# Side-chain swaps in a nanobody directed at an SR1 endonuclease

A helical surface that mixes hydrophobic and charged side chains poses a double problem: a binder must cover the former without burying the latter unpaired. The site studied here, on an endonuclease from a candidate division SR1 bacterium, was of this kind. Its helix presented Phe120, Phe124, Val125 and Leu126 among Glu113, Lys116, Lys117, Gln118, Glu121 and Arg122, with Phe95 on a nearby strand and Arg129 in a loop.

Target sequence: MKETLPFIEYNTSNKDYARYNRKNPTPAELKLWKEVLNKDQLGYRFLRQKLLSGFIADFYCSKLLLVIEVDGEIHNEQKEYDEERSKVLNDLGIFVMRFSNEQVLNDIDGVREEIKKQIFERSFVLGFR

Starting nanobody: QVQLVESGGGLVQAGGSLRLSCAASGITFDDFIMAWYRQDPGKQRALVARIASSGLSAYDDSVKGRFTISRDNAKNTVHLQMNSLKPEDTAVYYCNAVDWPTEEQYWGQGTQVTVSS

The two are predicted to dock like this:
């Protein structure tokens, strides 16, 4: 019985509604999208704001089973939710990369290189290279 | 200089198990995709399993459900747990490493696995 109630309330109501109603991404999300991920710049198609098992992923590549998240600082009250989200996605074989807003805004080249490494490893192991 | 050293091969009866190990030295292990290949007499080496630094792994269909690849990045080792062995698994097994970003490949010298009926 554990975890049923928090998942249902958090996943289906306020967070999804708030993200659906936003007209613009955060500055860091926009920068990562434009400079690294959109238009298949790294050779793979990423989708924004993809629903995966009740969670919304900032960026998702289905061919690689790869989620990329741009998060602000983790707050204690949301830590349990984020841990459950990562566990559910990992159980589905989805790997989650997380970057802080500061990494994206202040070190986009480093972020790009980390993403390229993960793309190489996953594409190679999955047999696309 | 990269060196890969396999161990754990030997003779086993069909239905038995073996655990192969590969120790890597001379590199930053986390930058490598590790794999096991095997070579039947008179044939080319064939992929058995591979594993990324993150733990993502893939297997040849002939060994799925029987073999498990794993890696220990702290000890610079990769392992192949081989269960429910069959005579057709008899081969020389080779450890392989592929570097990021150069994509250079490195090979061990191989370890013999023989499965008797």
């Amino acid at each position: 019985m554990k975890e049923t109630l928090p998942f249902i309330e958090y996943n289906t109501s306020n967070k999804d509604y708030a993200r659906y109603n936003r007209k613009n991404p955060t500055p860091a999300e926009l920068k990562l999208w434009k400079e690294v991920l959109n238009k298949d710049q790294l050779g793979y198609r990423f989708l924004r704001q993809k629903l995966l098992s009740g969670f919304i992923a900032d960026f998702y590549c289905s061919k690689l089973l790869l989620v990329i998240e741009v998060d602000g600082e983790i707050h204690n009250e949301q830590k349990e939710y984020d841990e459950e989200r990562s566990k559910v996605l990992n159980d589905l074989g989805i790997f989650v990369m997380r970057f802080s807003n500061e990494q994206v805004l202040n070190d986009i080249d480093g972020v790009r290189e980390e993403i390229k490494k993960q793309i190489f490893e996953r594409s190679f192991v999955l047999g696309f290279r | 200089q990269v060196q890969l050293v396999e161990s754990g091969g030997g003779l086993v009866q069909a239905g038995g198990s073996l655990r192969l190990s590969c120790a890597a030295s001379g590199i930053t292990f986390d930058d490598f995709i590790m794999a096991w290949y095997r070579q039947d007499p008179g044939k080319q080496r064939a992929l058995v399993a591979r594993i990324a630094s993150s733990g993502l792994s893939a297997y040849d269909d002939s060994v799925k459900g029987r073999f498990t690849i794993s890696r220990d990045n702290a000890k610079n080792t990769v392992h192949l747990q081989m269960n429910s062995l069959k005579p057709e698994d008899t081969a020389v097994y080779y450890c392989n490493a592929v570097d990021w970003p150069t994509e250079e490949q490195y090979w061990g010298q191989g370890t013999q696995v023989t499965v008797s009926s």

All structures, and every gain, loss or tie in binding, were computed rather than measured. Residues were numbered sequentially along each chain, without an antibody numbering scheme. Each mutant was made from the current lead, initially the starting nanobody, and compared with it. All swaps refer to the binder.

## The charged contacts and the CDR2 face

According to the structural model, D31S/E103R decreased binding. Binder Asp31 in CDR1 had formed a salt bridge with target Lys117, while Glu103 in CDR3 had paired with target Arg129 and rested against Phe120. The mutant could not be placed with confidence. Serine removed one charge and arginine reversed the other, a plausible double penalty opposite two basic residues.

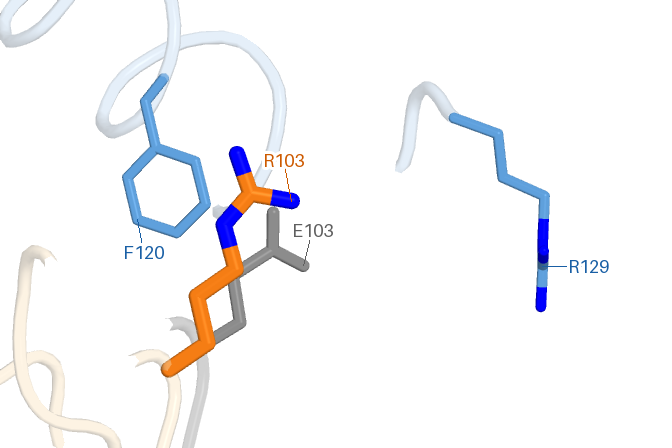
E103R beside target Phe120 and Arg129, with the old side chain in gray, the new one in orange and target residues in blue. Each close-up shows one of several predicted models, with close polar atoms joined by dashes; a bond that most other predictions lack is treated as absent in the text.

Our model estimated that A52Y/A58V greatly diminished binding. These two CDR2 alanines had lain against target Glu121 and Val125, respectively. No reliable pose emerged after they were enlarged, suggesting that one or both positions had little room to spare.

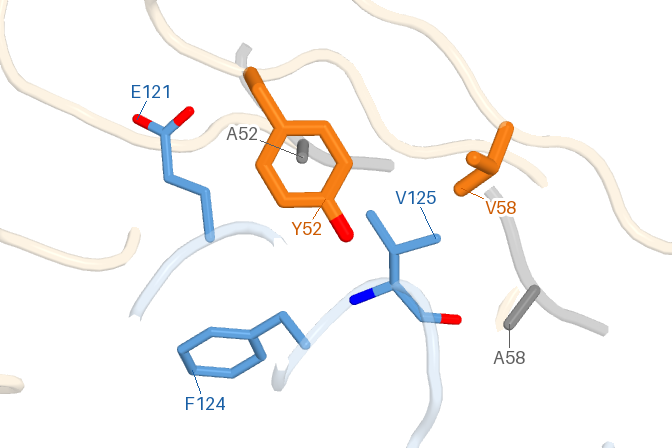
A52Y/A58V with target Glu121, Phe124 and Val125.

In simulations of the complex, A52V/E103P was predicted to bind far less favorably than the current lead, and its placement was uncertain. Valine added branching where binder Ala52 had met target Glu121. Proline removed the carboxylate that had paired with target Arg129 and would also constrain the CDR3 backbone. Either swap could have been responsible.

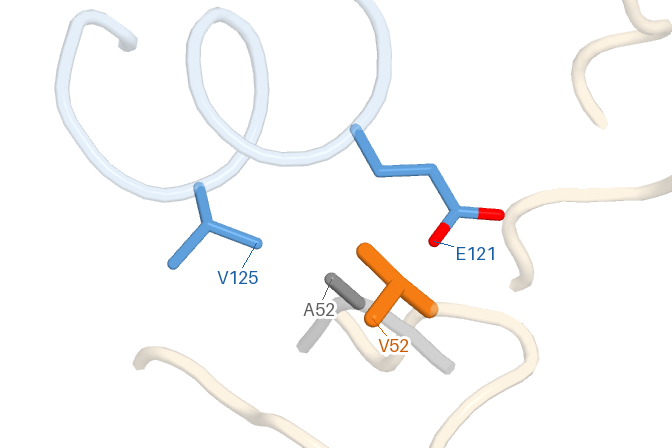
A52V with target Glu121 and Val125.

There was reason to expect that I33V/S54H made binding stronger. In CDR1, the shorter Val33 kept the contacts with target Glu121 and Phe124 but gave up Phe120. In CDR2, His54 stayed against target Phe95, as serine had, and added hydrogen bonds to Gln118 and Arg122. The longer polar reach offered a possible explanation, although neither swap was tested alone. This mutant became the current lead.

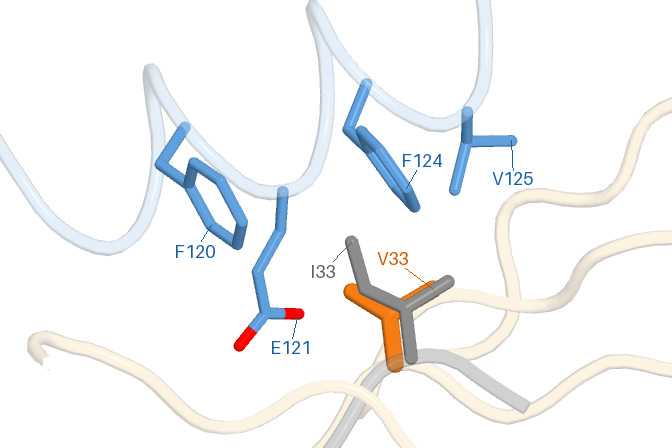
I33V with target Phe120, Glu121, Phe124 and Val125.

## CDR3 and the aromatic patch

The bottom line on A58V/W100F was much poorer predicted binding. Binder Trp100 had spanned target Lys116, Lys117 and Phe120, whereas phenylalanine met Phe120 and Glu121 and left both lysines. Val58 reached target Leu126 as well as Val125, and binder Val33 and Ala52 settled against Val125 and Glu121, respectively. These additions evidently did not compensate, perhaps because the broad indole was better suited to covering the lysines' aliphatic stems.

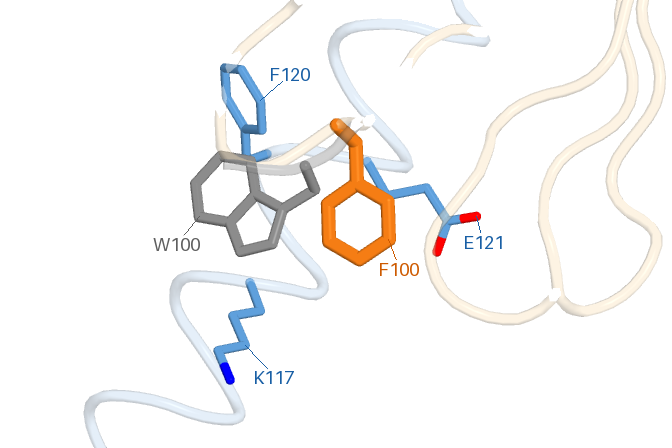
W100F with target Lys117, Phe120 and Glu121, the old binder laid onto the new pose.

According to the structural model, A52Y/D99M/W100E sharply decreased binding. In this lead, binder Ala52 had only grazed target Glu121 and Val125, and Asp99 had scarcely reached Phe120. The mutant had no dependable pose. Glutamate might have seemed a match for the target lysines beside Trp100, but it sacrificed the ring that covered them and Phe120. The bulky Tyr52 offered a second possible cause.

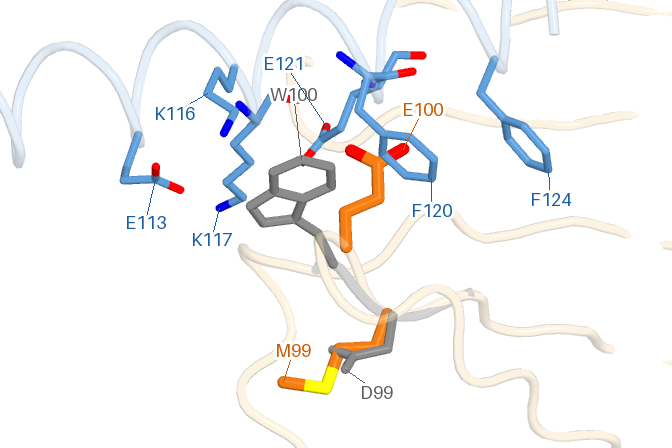
W100E/D99M with target Glu113, Lys116, Lys117, Phe120, Glu121 and Phe124, the mutant laid onto the earlier design's pose.

## CDR1 and CDR2 along the helix

Our model estimated that D31Q/R50W/L56N severely diminished binding, and it found no convincing arrangement of the complex. Gln31 lacked the charge that had paired with target Lys117. Binder Arg50 had hydrogen-bonded to the backbone of target Phe124 while lying along Phe124 and Val125, a dual role that a rigid indole would probably struggle to copy. Asn56 put a polar amide where leucine had covered target Arg122, Val125 and Leu126.

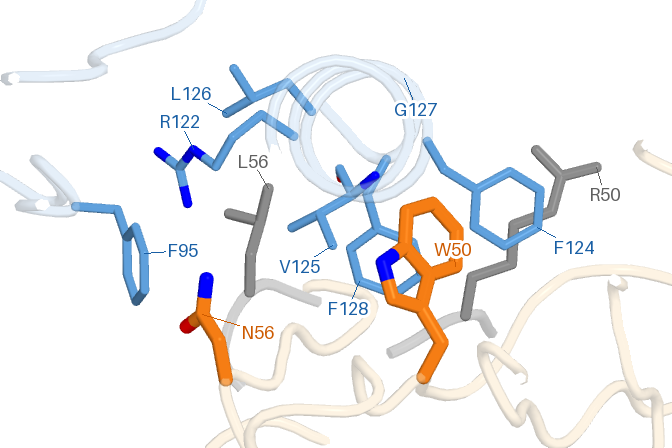
R50W/L56N with target Phe95, Arg122, Phe124, Val125, Leu126, Gly127 and Phe128.

In simulations, D30N/I51K/L56I was predicted to bind less favorably than the current lead. Binder Asn30 preserved the backbone hydrogen bond to target Lys117, and Ile56 retained leucine's three partners. Lys51 lost the marginal contact that isoleucine had made with target Val125, and binder His54 lost its hydrogen bond to Arg122. Position 51 usually faces a nanobody's core, so a charge there may have disturbed CDR2.

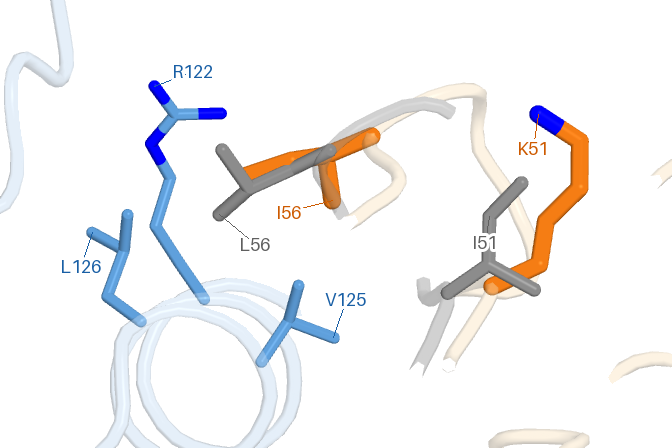
L56I/I51K with target Arg122, Val125 and Leu126.

There was reason to expect that V33W/S53N made binding far weaker. Binder Val33 had fitted against target Glu121 and Phe124, and Ser53 had hydrogen-bonded to Glu121 through both backbone and side chain. The mutant's position could not be established. Tryptophan probably crowded the helix, and the longer asparagine may have mismatched the geometry of the serine's bonds.

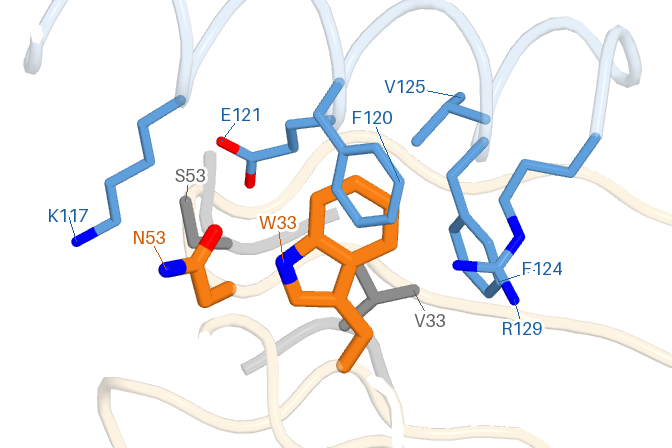
V33W/S53N with target Lys117, Phe120, Glu121, Phe124, Val125 and Arg129.

The bottom line on D30T/A58S was improved predicted binding. Binder Thr30 maintained the hydrogen bond to target Lys117, which ran through the backbone and did not require aspartate. Ser58 kept alanine's contact with target Val125 and added a hydrogen bond to that residue's backbone. A small hydroxyl seemed to suit this spot, but its contribution could not be separated from that of Thr30. Both swaps were carried into the current lead.

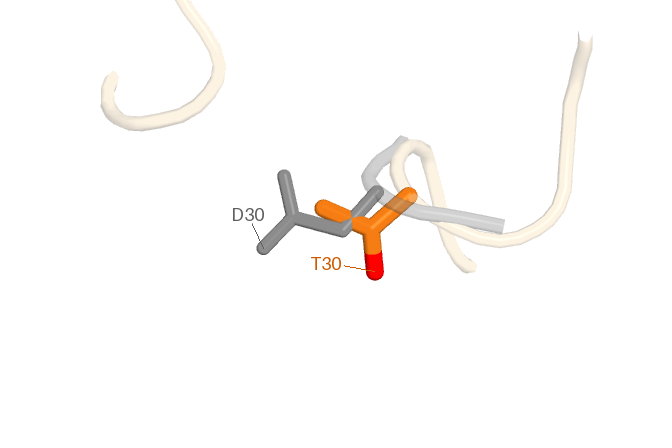
D30T, with no target residue close enough to be drawn.

## The surroundings of target Val125 and Phe95

According to the structural model, I51Y/S57K greatly decreased binding, leaving no trustworthy pose. Binder Ile51 and Ser57 had each only brushed target Val125, so lost contacts explained little. The larger side chains may instead have distorted CDR2, which carried several more substantial contacts.

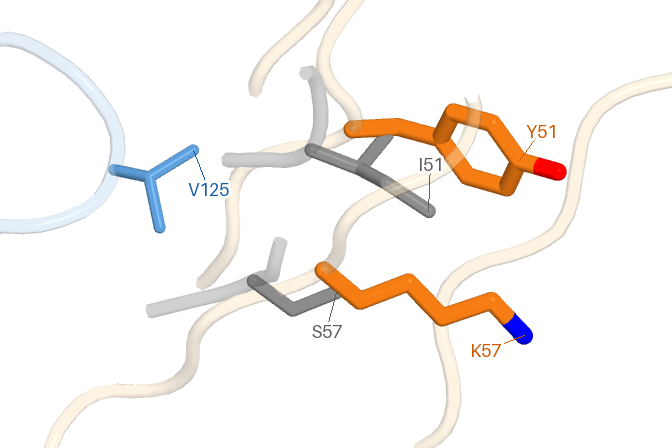
S57K/I51Y with target Val125.

Our model estimated that I51V/S58L strongly diminished binding. Valine was a modest trim at a binder position on the fringe of target Val125. Leucine removed the hydroxyl that had bonded to the Val125 backbone and added considerable bulk. The complex could not be modelled confidently, and crowding at position 58 was a plausible, unconfirmed cause.

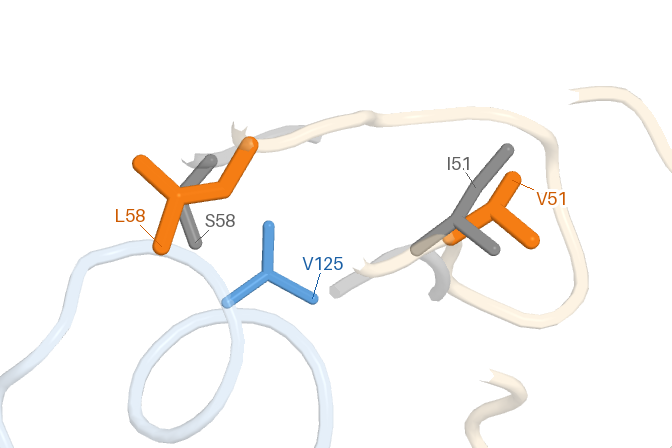
S58L/I51V with target Val125.

In simulations, S58V/V98I was computed to bind much less favorably than the current lead. Binder Val58 still touched target Val125 but could not supply serine's hydrogen bond. In CDR3, Ile98 reached target Phe120 in addition to the Phe124 that valine had contacted. As with the earlier A58V/W100F mutant, extra hydrophobic contact did not ensure a better fit, and branching at position 58 was again a suspect.

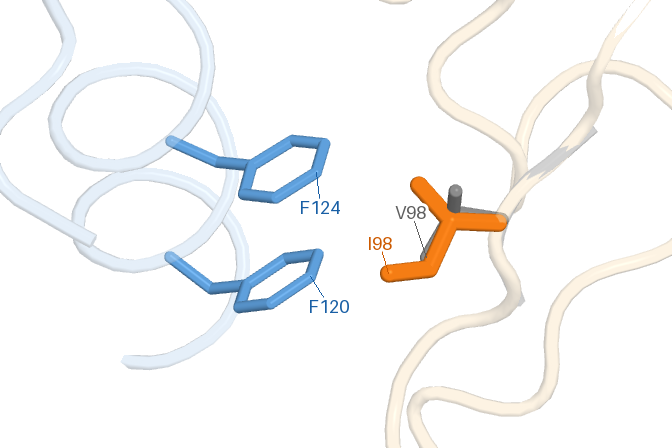
V98I with target Phe120 and Phe124.

There was reason to expect that H54T/S57T/P101R made binding stronger. Binder Thr54 remained against target Phe95 but surrendered histidine's contact with Arg122 and its hydrogen bonds to Gln118 and Arg122. Thr57, like serine, only skimmed target Val125, and neither proline nor arginine at 101 engaged the target steadily. Binder Trp100, however, now extended to target Glu113. Removing the adjacent proline may have let CDR3 settle differently, though the contacts did not clearly explain the gain. All three swaps entered the current lead.

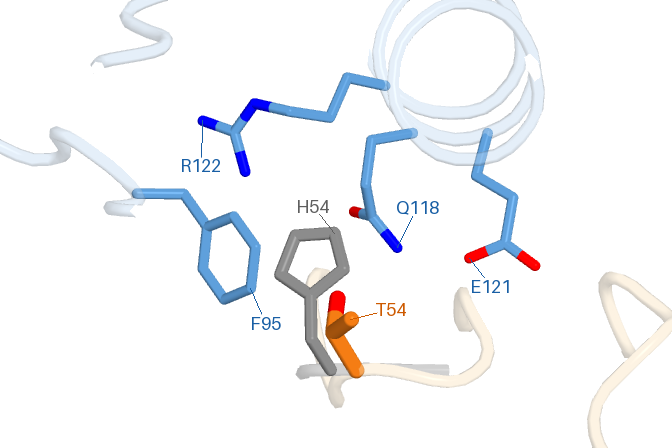
H54T with target Phe95, Gln118, Glu121 and Arg122.

The bottom line on D31L/L56I was far poorer predicted binding, with no well-defined pose. Leu31 could not reproduce aspartate's salt bridge to target Lys117. Binder Leu56 had covered target Arg122, Val125 and Leu126, and isoleucine had preserved those contacts in an earlier mutant. The lost charge was therefore the likelier cause, although a cost from Ile56 could not be excluded.

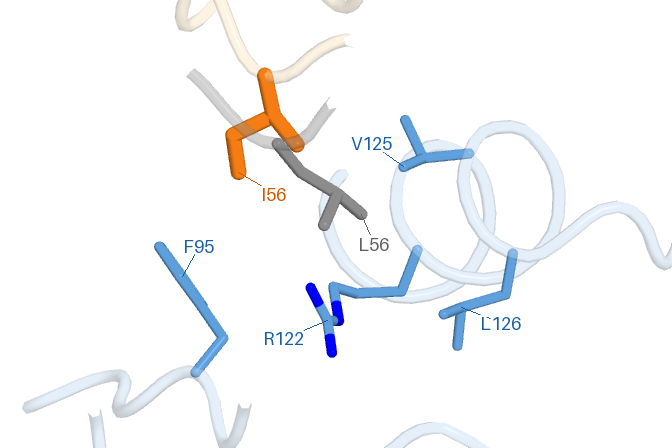
L56I with target Phe95, Arg122, Val125 and Leu126.

According to the structural model, T57S/S58A left binding essentially unaffected. Binder position 57 stayed at the margin of target Val125, and Ala58 kept its contact with that residue while losing the hydrogen bond to its backbone. The bond thus appeared dispensable, suggesting that the valine and leucine mutants at 58 had suffered more from bulk or from their accompanying swaps. The current lead was retained.

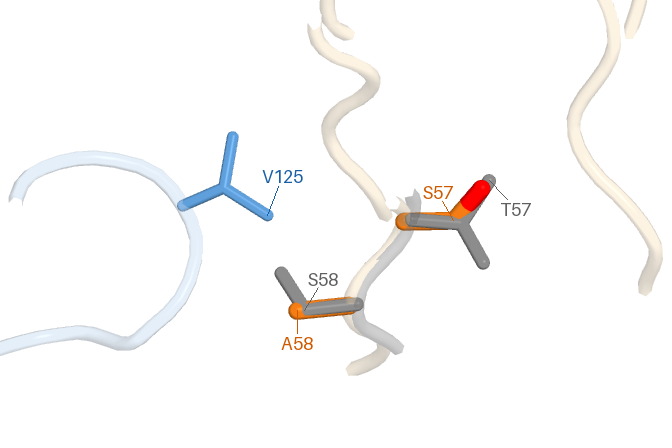
S58A/T57S with target Val125.

## The center and flanks of the helical site

Our model estimated that A52T/T54V greatly diminished binding. Binder Thr52 still met target Glu121, and Val54 still met Phe95, but contacts changed elsewhere. Binder Val33 gained target Phe120 and Leu56 gained Phe95, while Arg50 and Leu56 both left Val125 and the Asp31 salt bridge to Lys117 broke. Branching at 52, or loss of the hydroxyl at 54, may have shifted the binder on the helix.

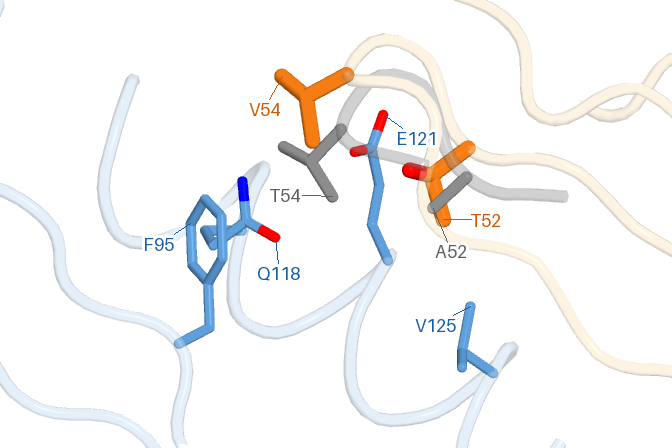
T54V/A52T with target Phe95, Gln118, Glu121 and Val125.

In simulations, I51L/W100I/E103S was predicted to bind far less favorably than the current lead and adopted no credible pose. Leu51 altered a binder residue only marginally in touch with target Val125. Isoleucine was probably too small to replace Trp100 across target Glu113, Lys116, Lys117 and Phe120, and serine removed the charge that had paired with Arg129. CDR3 thus lost two likely anchors at once.

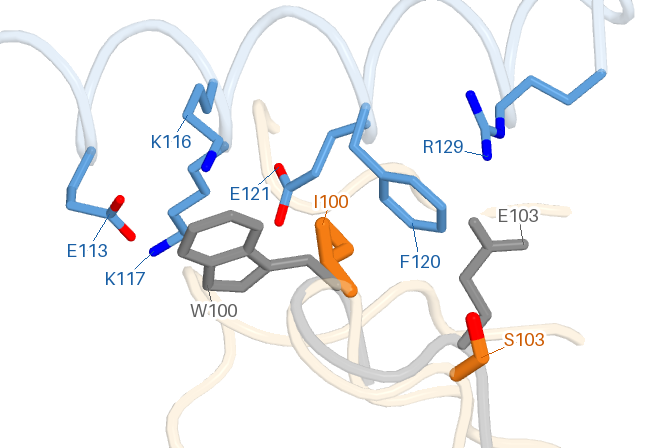
W100I/E103S with target Glu113, Lys116, Lys117, Phe120, Glu121 and Arg129, the mutant laid onto the earlier design's pose.

## The interface as a whole

The best design was the lead established by H54T/S57T/P101R, which differed from the start by D30T/I33V/S54T/S57T/A58S/P101R. It was predicted to bind far better than the starting nanobody, and its interface was modelled with confidence.

Final nanobody: QVQLVESGGGLVQAGGSLRLSCAASGITFTDFVMAWYRQDPGKQRALVARIASTGLTSYDDSVKGRFTISRDNAKNTVHLQMNSLKPEDTAVYYCNAVDWRTEEQYWGQGTQVTVSS

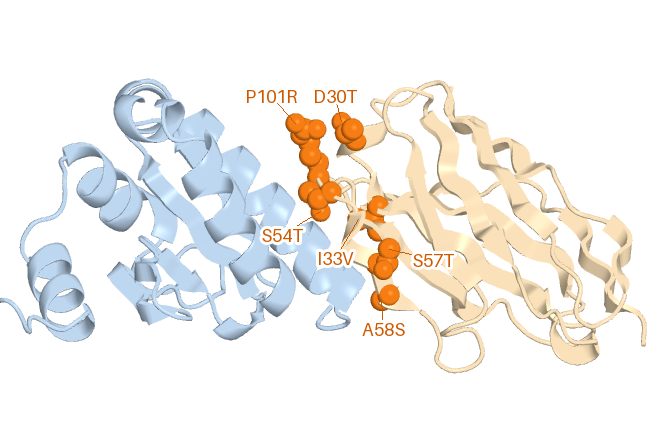
The final complex, with the target in pale blue, the binder in pale orange and side chains that differ from the start as orange spheres.

Because swaps always came in groups, the preferences at individual positions remained inferences. The predictions favored hydrophobic cover along the target helix: binder Trp100 across Phe120 and the lysine stems, valines at 33 and 98 against Phe124, and Leu56 over Val125 and Leu126. They also favored acids at binder positions 31 and 103, facing target Lys117 and Arg129, together with Arg50 bonded to the Phe124 backbone and Ser53 bonded to Glu121.

Close to the helix, the predictions favored small side chains, with alanine at binder position 52 and alanine or serine at 58. Threonine at 54 suited target Phe95, and isoleucine at 51 was best left in place. The changes to avoid, on this computed evidence, were bulk or branching at 52 and 58, a large ring at 33, replacement of Trp100, and removal of either salt-bridging acid.